The target is a putative pre-16S rRNA nuclease from Bacteroidota.

Target sequence: MGRILAIDYGLKRCGIAVTDVLGMIPGGLCTVATYTLEKFLSDYIAKEPIDLILVGYPRQMNGQESESMAKIRPFVEKLKKKYPDIPVEYEDERFTSVLAQRSIIEAGIPKMKRRNKGLVDEVSAVIILQSYLERKDYRSSF

Starting nanobody, numbered sequentially along the chain: QVQLQESGGGLVQAGGSLRLSCAASGNIIGFYSMGWYRQAPGKEREFVAAILILGTTYYADSVKGRFTISRDNAKNTVYLQMNSLKPEDTAVYYCASRGSDYWGQGTQVTVSS

Structure prediction before any mutation:
Amino acid sequence: MGRILAIDYGLKRCGIAVTDVLGMIPGGLCTVATYTLEKFLSDYIAKEPIDLILVGYPRQMNGQESESMAKIRPFVEKLKKKYPDIPVEYEDERFTSVLAQRSIIEAGIPKMKRRNKGLVDEVSAVIILQSYLERKDYRSSF
Amino acid sequence: QVQLQESGGGLVQAGGSLRLSCAASGNIIGFYSMGWYRQAPGKEREFVAAILILGTTYYADSVKGRFTISRDNAKNTVYLQMNSLKPEDTAVYYCASRGSDYWGQGTQVTVSS
Repeated sequence: MGRILAIDYGLKRCGIAVTDVLGMIPGGLCTVATYTLEKFLSDYIAKEPIDLILVGYPRQMNGQESESMAKIRPFVEKLKKKYPDIPVEYEDERFTSVLAQRSIIEAGIPKMKRRNKGLVDEVSAVIILQSYLERKDYRSSF
Repeated sequence: QVQLQESGGGLVQAGGSLRLSCAASGNIIGFYSMGWYRQAPGKEREFVAAILILGTTYYADSVKGRFTISRDNAKNTVYLQMNSLKPEDTAVYYCASRGSDYWGQGTQVTVSS
């Protein structure tokens, strides 16, 4: 059994979330600068068992492919080549930023900390991971 | 860092109920998903229940309908209400955040026939 890792890929920053080693309880890990993401993943995967990597699939509200997807697609292909034994899947992240901000407010996080973009990115990654787990739970509930 | 402290365990007859509590350090419990694991003697640790960041709950099949996980963000506490307890529920129950990264000390639950 290994962790599930989720990435909220942004042009400047990436939010990272992981589960426990049983793949059941998601939590925020960190936010990293996008240009450091590959090194971060290399270091983390060397230390922790990862069974699945989820990458947020950003969509613009106007339906067009985002500028982020132009960078995300090559990144994912490079990741698949570097780690052929780890599946990499996209996860729909429409509304994850809105849901992340709502979650921070409902948790009672102070207003000044709520404006921290790294916090929002980290929580967005948790929501990506949670969305995947809910789809898995829905199927297994029966 | 997050520190977790479980309480509420004890000895109970089959069919009875217990409520476990997990107090977390800091005011961040609503920000992280929280869960319960249990470990019986000579067995591997197993998942019991989780409450996710948006309040969605998830249960192992063996406890669905009998156990309820909940969260009180103001008290920074997660609860596990255990009803209709069975001898096979006997275990040390651990509260966890982000799986095995943050664990409590555990609380013993013993269910007698």

The structures and binding outcomes below all come from computation, not measurement.

The first candidate puts leucine in place of the binder's Ile53 in CDR2 and glycine in place of Arg98 in CDR3. Computed against the starting design, the outcome is strongly positive for binding. The start has no reliable docked position. Now Leu53 rests against the target's helical residues Val126 and Ile127, with a backbone hydrogen bond to Gln130, while Gly98 lies lightly over Val18, Asp20 and the Ile25 to Gly27 stretch. This candidate cannot separate the two edits, and both carry forward.

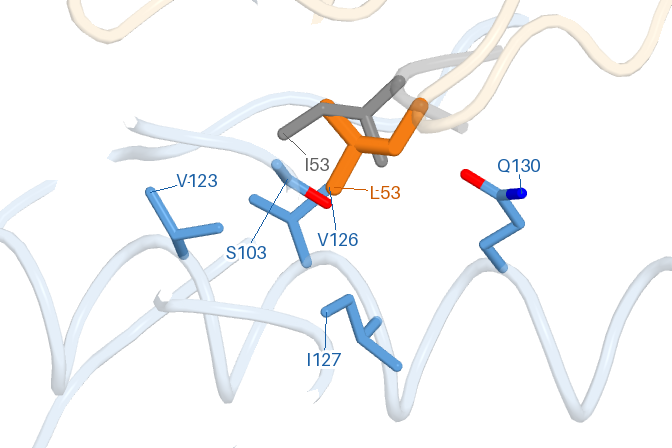
Leucine in place of Ile53 near the target's Val126, Ile127 and Gln130, with the old side chain gray, the new one orange and target residues blue. Only one of the repeated predictions is pictured each time, with dashes for its possible hydrogen bonds; the description keeps to bonds found in a majority of the models.

Next come serine in place of Gly98 and glycine in place of Asp101. Their predicted effect on binding is unfavorable relative to the best design so far. Ser98 presses on the target's Pro26 and Gly27, and Gly101 gives up the aspartate's salt bridge to target Arg3. The binder shifts, losing the hydrogen bonds from its Thr56 and Asn73. Crowding, the missing charge or both could be responsible, and neither edit is kept.

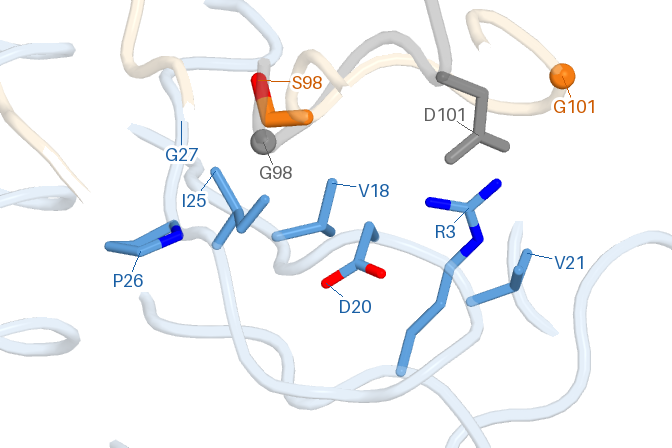
Serine in place of Gly98 and glycine in place of Asp101, with target Arg3, Pro26 and Gly27.

Valine in place of Tyr32 in CDR1 is evaluated together with aspartate in place of Leu54 in CDR2, and the predicted call is unfavorable. Tyr32 lies against the target's Ala107, Ile109 and Val123, whereas the shorter valine makes no lasting contact. Leu54 covers target Leu99 and Ser103, but the aspartate only grazes Gln130. Both edits remove nonpolar contact, which probably explains the decline, and both are dropped.

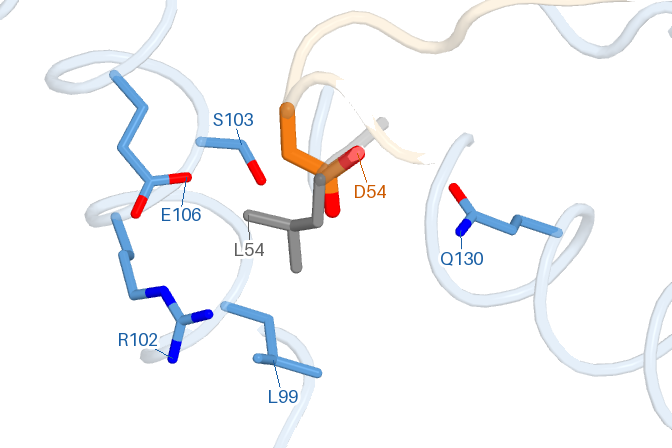
Aspartate in place of Leu54, with target Leu99, Ser103 and Gln130.

When introduced into CDR1, leucine in place of Ile28 has no appreciable effect on predicted binding. The isoleucine's contact with target Ile109 disappears, as does the packing of binder Asn73 on Ala107. These contacts seem to contribute little, but nothing is gained, so Ile28 stays.

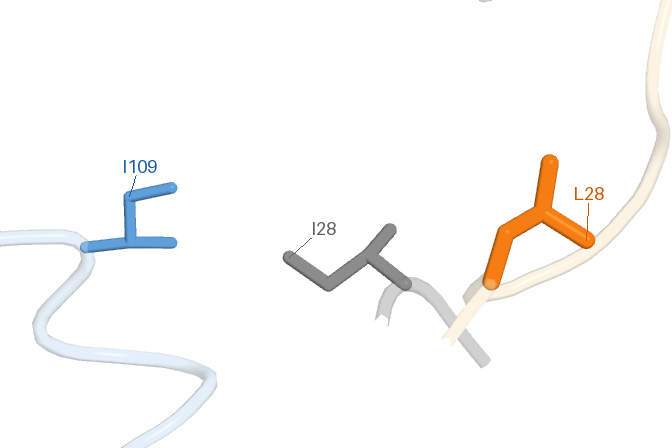
Leucine in place of Ile28, beside target Ile109.

With phenylalanine in place of Leu53 and glycine in place of Ser97, the computed outcome is negative for binding. The ring keeps the target's Val126 and Ile127 and also reaches Ser103 and Val123, but the backbone hydrogen bond to Gln130 goes. The binder moves, and its Asn73 leaves Glu106 and Ala107. Position 97 just brushes target Ile25 either way. The ring may be too bulky, or the glycine may loosen CDR3. Neither is retained.

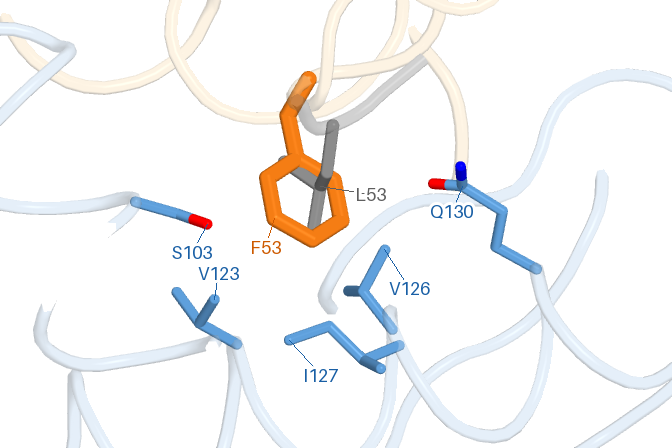
Phenylalanine in place of Leu53, with target Ser103, Val123, Val126, Ile127 and Gln130.

For arginine in place of Tyr58 in CDR2, the predicted effect on binding is favorable. The tyrosine hydrogen-bonds to the backbone of target Met24 and leans on Met24 and Arg139. Arginine preserves that bond, lies along Leu133 and forms a salt bridge with Asp137. The binder's Tyr37 also gains contact with target Asp20. A long side chain with a positive tip seems well matched to a hydrophobic residue next to an acid, and Arg58 joins the best design so far.

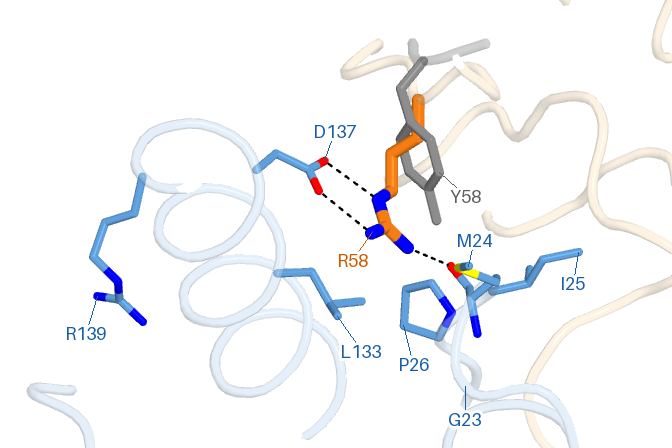
Arginine in place of Tyr58, with target Met24, Leu133, Asp137 and Arg139.

Leucine in place of Phe31 in CDR1 is evaluated next, and the call on predicted binding is neutral. The phenylalanine has no consistent partner in this model, while leucine reaches target Leu119. That added hydrophobic contact brings no clear benefit, so Phe31 remains.

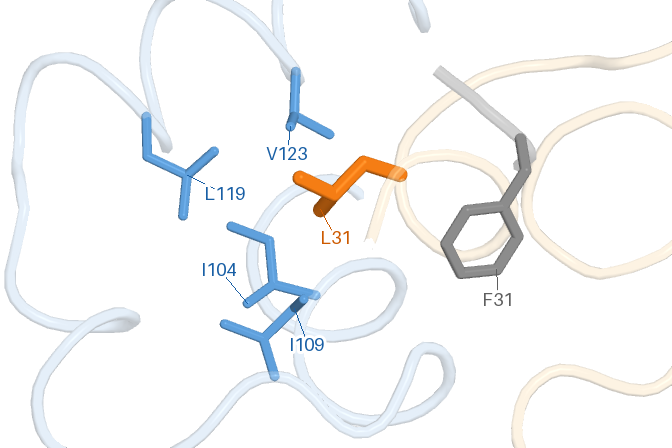
Leucine in place of Phe31 near target Leu119, with the old binder overlaid on the new pose.

Introducing arginine in place of Gly35, at the end of CDR1, is predicted to impair binding severely. The glycine only skims target Ile25. Arginine packs against it, but the binder's framework Tyr37 loses Asp20, Leu22 and Ile25. New contacts from binder Ile29 to Glu122 and Ala50 to Ile25 do not compensate. The likely reading is that the target's loop needs the space that glycine leaves open, and Gly35 stays.

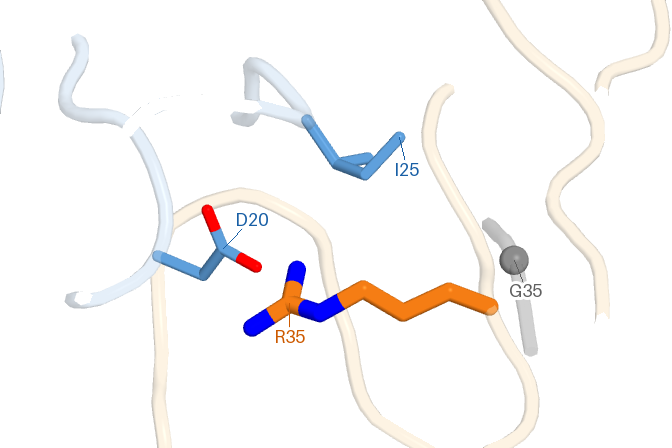
Arginine in place of Gly35, with target Asp20 and Ile25.

Another candidate has leucine in place of Gly35 and glutamine in place of Gly99 in CDR3. Computed against the best design so far, it is strongly negative for binding. Gly35 normally sits by target Ile25, and Gly99 makes a backbone-to-backbone hydrogen bond with Val18 in a target strand. With both replaced, no dependable pose emerges. Added bulk at either close approach could be the cause, and both glycines are kept.

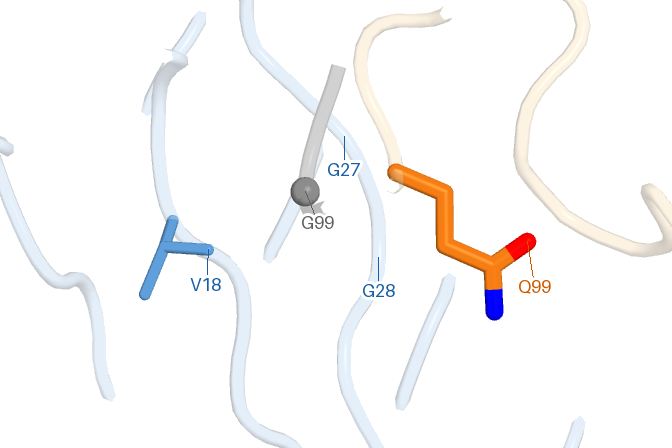
Glutamine in place of Gly99, with target Val18, Gly27 and Gly28.

The modelled effect of arginine in place of Ser100 in CDR3 is favorable for binding. The serine has no stable contact with the target. Arginine lies on Leu29, hydrogen-bonds to the backbones of Gly28 and Leu29, and forms a salt bridge with Glu122. The binder's Asp101 is also no longer close to the like charge of target Glu48. Arginine's reach and multiple hydrogen-bond donors probably let an idle position tie a strand and a helix to the binder. Arg100 carries forward.

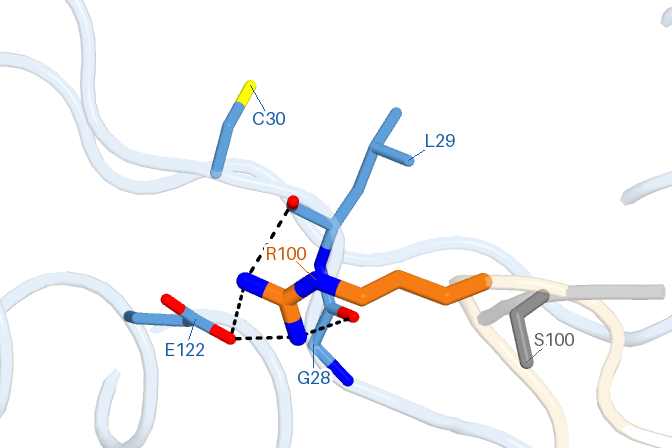
Arginine in place of Ser100, with target Gly28, Leu29 and Glu122.

Asparagine in place of Asp101 is evaluated on that design, and the predicted call is unfavorable. The salt bridge with target Arg3 dwindles to a glancing contact. Since asparagine is nearly the same size and shape, the negative charge appears to be what matters, and Asp101 is retained.

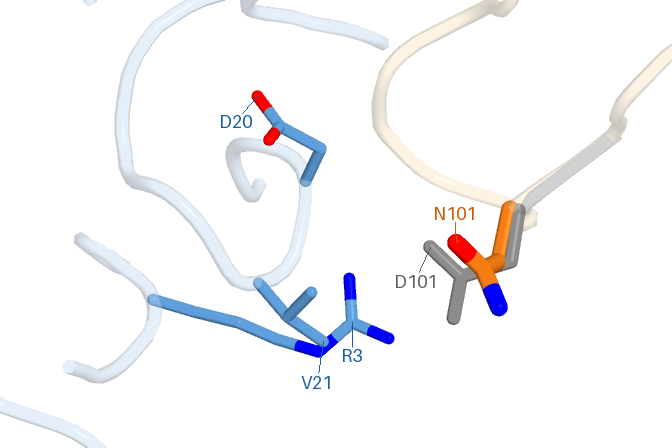
Asparagine in place of Asp101, with target Arg3, Asp20 and Val21.

When introduced together, tryptophan in place of Arg58 and tryptophan in place of Ala96 in CDR3 sharply impair predicted binding. Trp58 touches the target's Ile25, Pro26 and Leu133, but forfeits the Asp137 salt bridge and the Met24 hydrogen bond. Trp96 pushes onto Asp20 and Ile25, where alanine only brushes Ile25. Binder Tyr37 again loses its packing on that loop, and gains elsewhere, including a hydrogen bond from binder Tyr32 to Glu122, fall short. Lost polar pairing and crowding may both contribute. Neither edit is adopted.

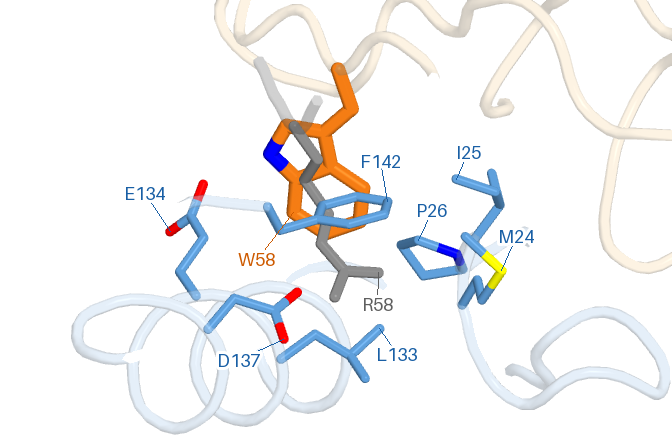
Tryptophan in place of Arg58, with target Met24, Ile25, Pro26, Leu133 and Asp137.

For lysine in place of Asp101, the computed outcome is strongly negative for binding. A positive charge now sits near target Arg3, where the salt bridge was. This suggests a simple electrostatic order at this position: the acid does best, the neutral amide worse and the base much worse. Asp101 stays.

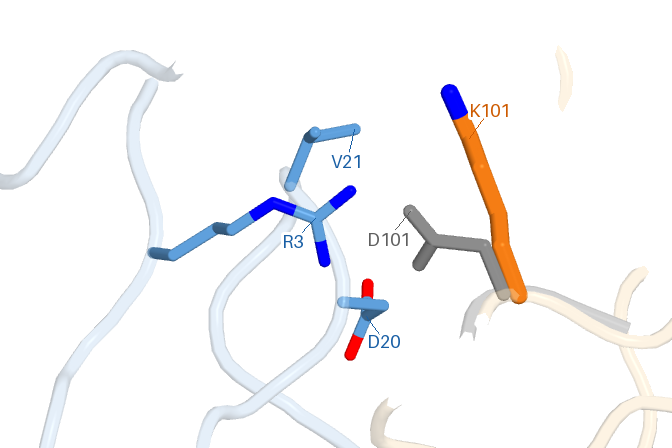
Lysine in place of Asp101, with target Arg3, Asp20 and Val21.

The predicted effect on binding of threonine in place of Ile29 in CDR1 is essentially nil. The isoleucine has no regular target contact, while threonine hydrogen-bonds to target Lys113, and binder Tyr32 picks up Leu119 and Val123. The contacts do not explain why this brings no improvement, and the edit is left out.

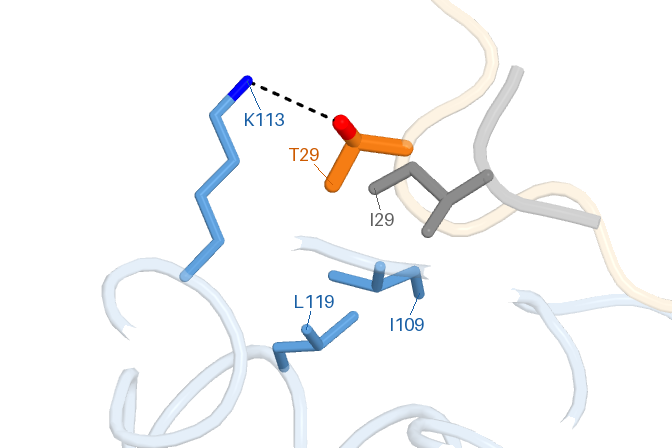
Threonine in place of Ile29, with target Ile109, Lys113 and Leu119.

Aspartate in place of Gly35 is evaluated, and the call on predicted binding is strongly unfavorable. The light contact with target Ile25 gives way to a complex with no reliable pose. Positive, negative and hydrophobic side chains have now all fared badly here, although leucine came with a second edit. Lack of room is the simplest shared explanation, so the glycine remains.

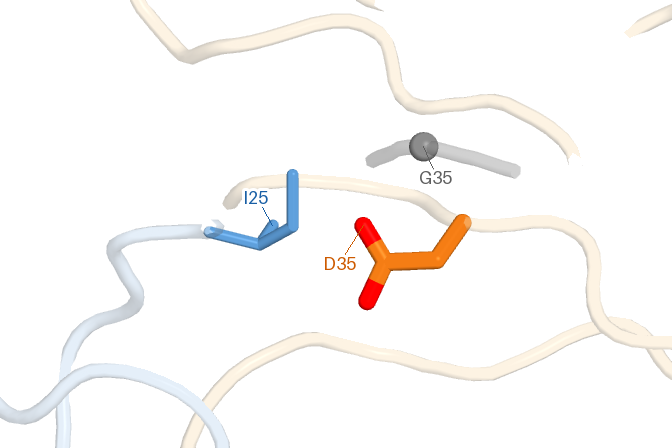
Aspartate in place of Gly35, beside target Ile25.

Introducing arginine in place of Gly98, which restores the starting residue, greatly impairs predicted binding. Glycine lies lightly across the target's Val18 to Asp20 and Ile25 to Gly27. Arginine packs on Gly27 and Gly28 and hydrogen-bonds to the Gly28 backbone, but binder Gly99 loses its bond to Val18 and Arg100 loses its salt bridge to Glu122. A side chain here apparently keeps CDR3 from seating, which also fits the serine candidate. This single edit suggests that Gly98 supplied at least part of the first improvement, and Gly98 is kept.

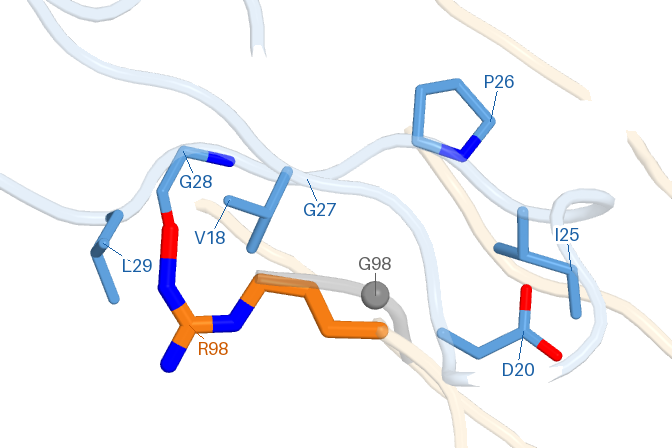
Arginine in place of Gly98, with target Val18, Pro26, Gly27 and Gly28.

With glutamate in place of Gly99, the outcome computed against the best design so far is negative for binding. The backbone hydrogen bond to target Val18 is replaced by faint contact with Gly27 and Gly28. Binder Arg100 loses Glu122, and Phe47 comes off Ile25. As the glutamine candidate also suggests, close backbone pairing here probably depends on glycine's small size or flexibility. The edit is discarded.

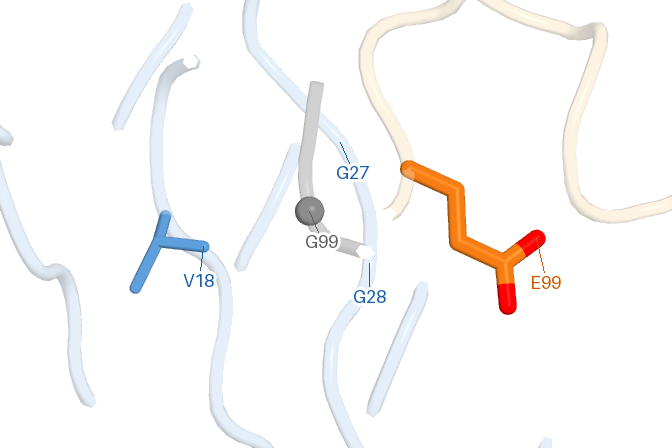
Glutamate in place of Gly99, with target Val18, Gly27 and Gly28.

Leucine in place of Phe31 returns, now with Arg100 present, and its predicted effect on binding is negligible. This time the phenylalanine rests on the target's Ile109, Leu119 and Val123, and the leucine holds no steady contact. Binder Tyr32 gains Val123 and Ala50 gains Ile25, which may offset the loss. Phe31 stays.

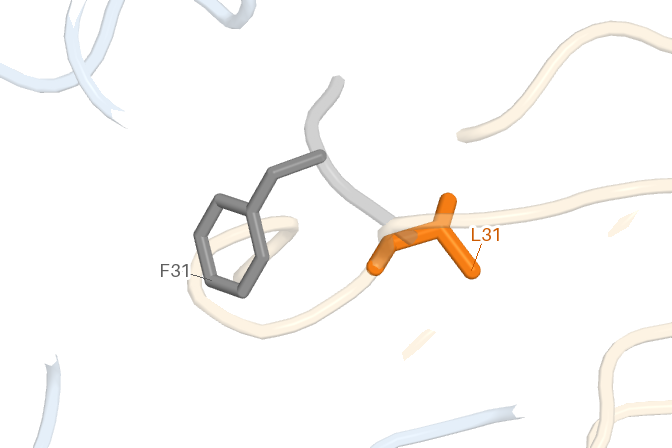
Leucine in place of Phe31, with the old binder overlaid on the new pose and no target residue near enough to draw.

The best design overall carries Leu53, Arg58, Gly98 and Arg100. It is predicted to bind far better than the start, and its modelled interface is confident.

Final sequence: QVQLQESGGGLVQAGGSLRLSCAASGNIIGFYSMGWYRQAPGKEREFVAAILLLGTTRYADSVKGRFTISRDNAKNTVYLQMNSLKPEDTAVYYCASGGRDYWGQGTQVTVSS

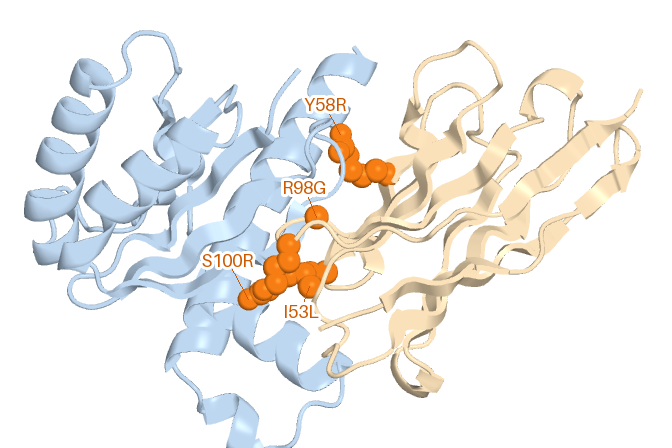
The whole final complex, with the target pale blue, the binder pale orange and side chains that differ from the start as orange spheres.

The predictions favor a binder that leaves room for the target's Val18 to Gly28 stretch. That means glycine at binder positions 35, 98 and 99, with Gly99 pairing its backbone with Val18, while the framework's Tyr37, Arg45 and Phe47 cradle the loop bearing Leu22, Met24 and Ile25.

Along the target's helices, the models favor medium-sized hydrophobic side chains in CDR2, with Leu53 on Val126 and Ile127 and Leu54 near Leu99, although neither position was edited alone. The binder's Thr56 adds hydrogen bonds to Gln130 and Glu134. The clearest gains from single edits come from complementary charges, with binder Arg58 facing Asp137 and Arg100 facing Glu122, and position 101 needs its acid opposite Arg3. CDR1 positions 28, 29 and 31 tolerate the edits tried but offer no predicted gain.

The things to avoid are side chains at the three glycines, a neutral or positive residue at 101, and extra packing that comes at the cost of the salt bridges, the backbone hydrogen bonds or Tyr37's hold on the target's loop.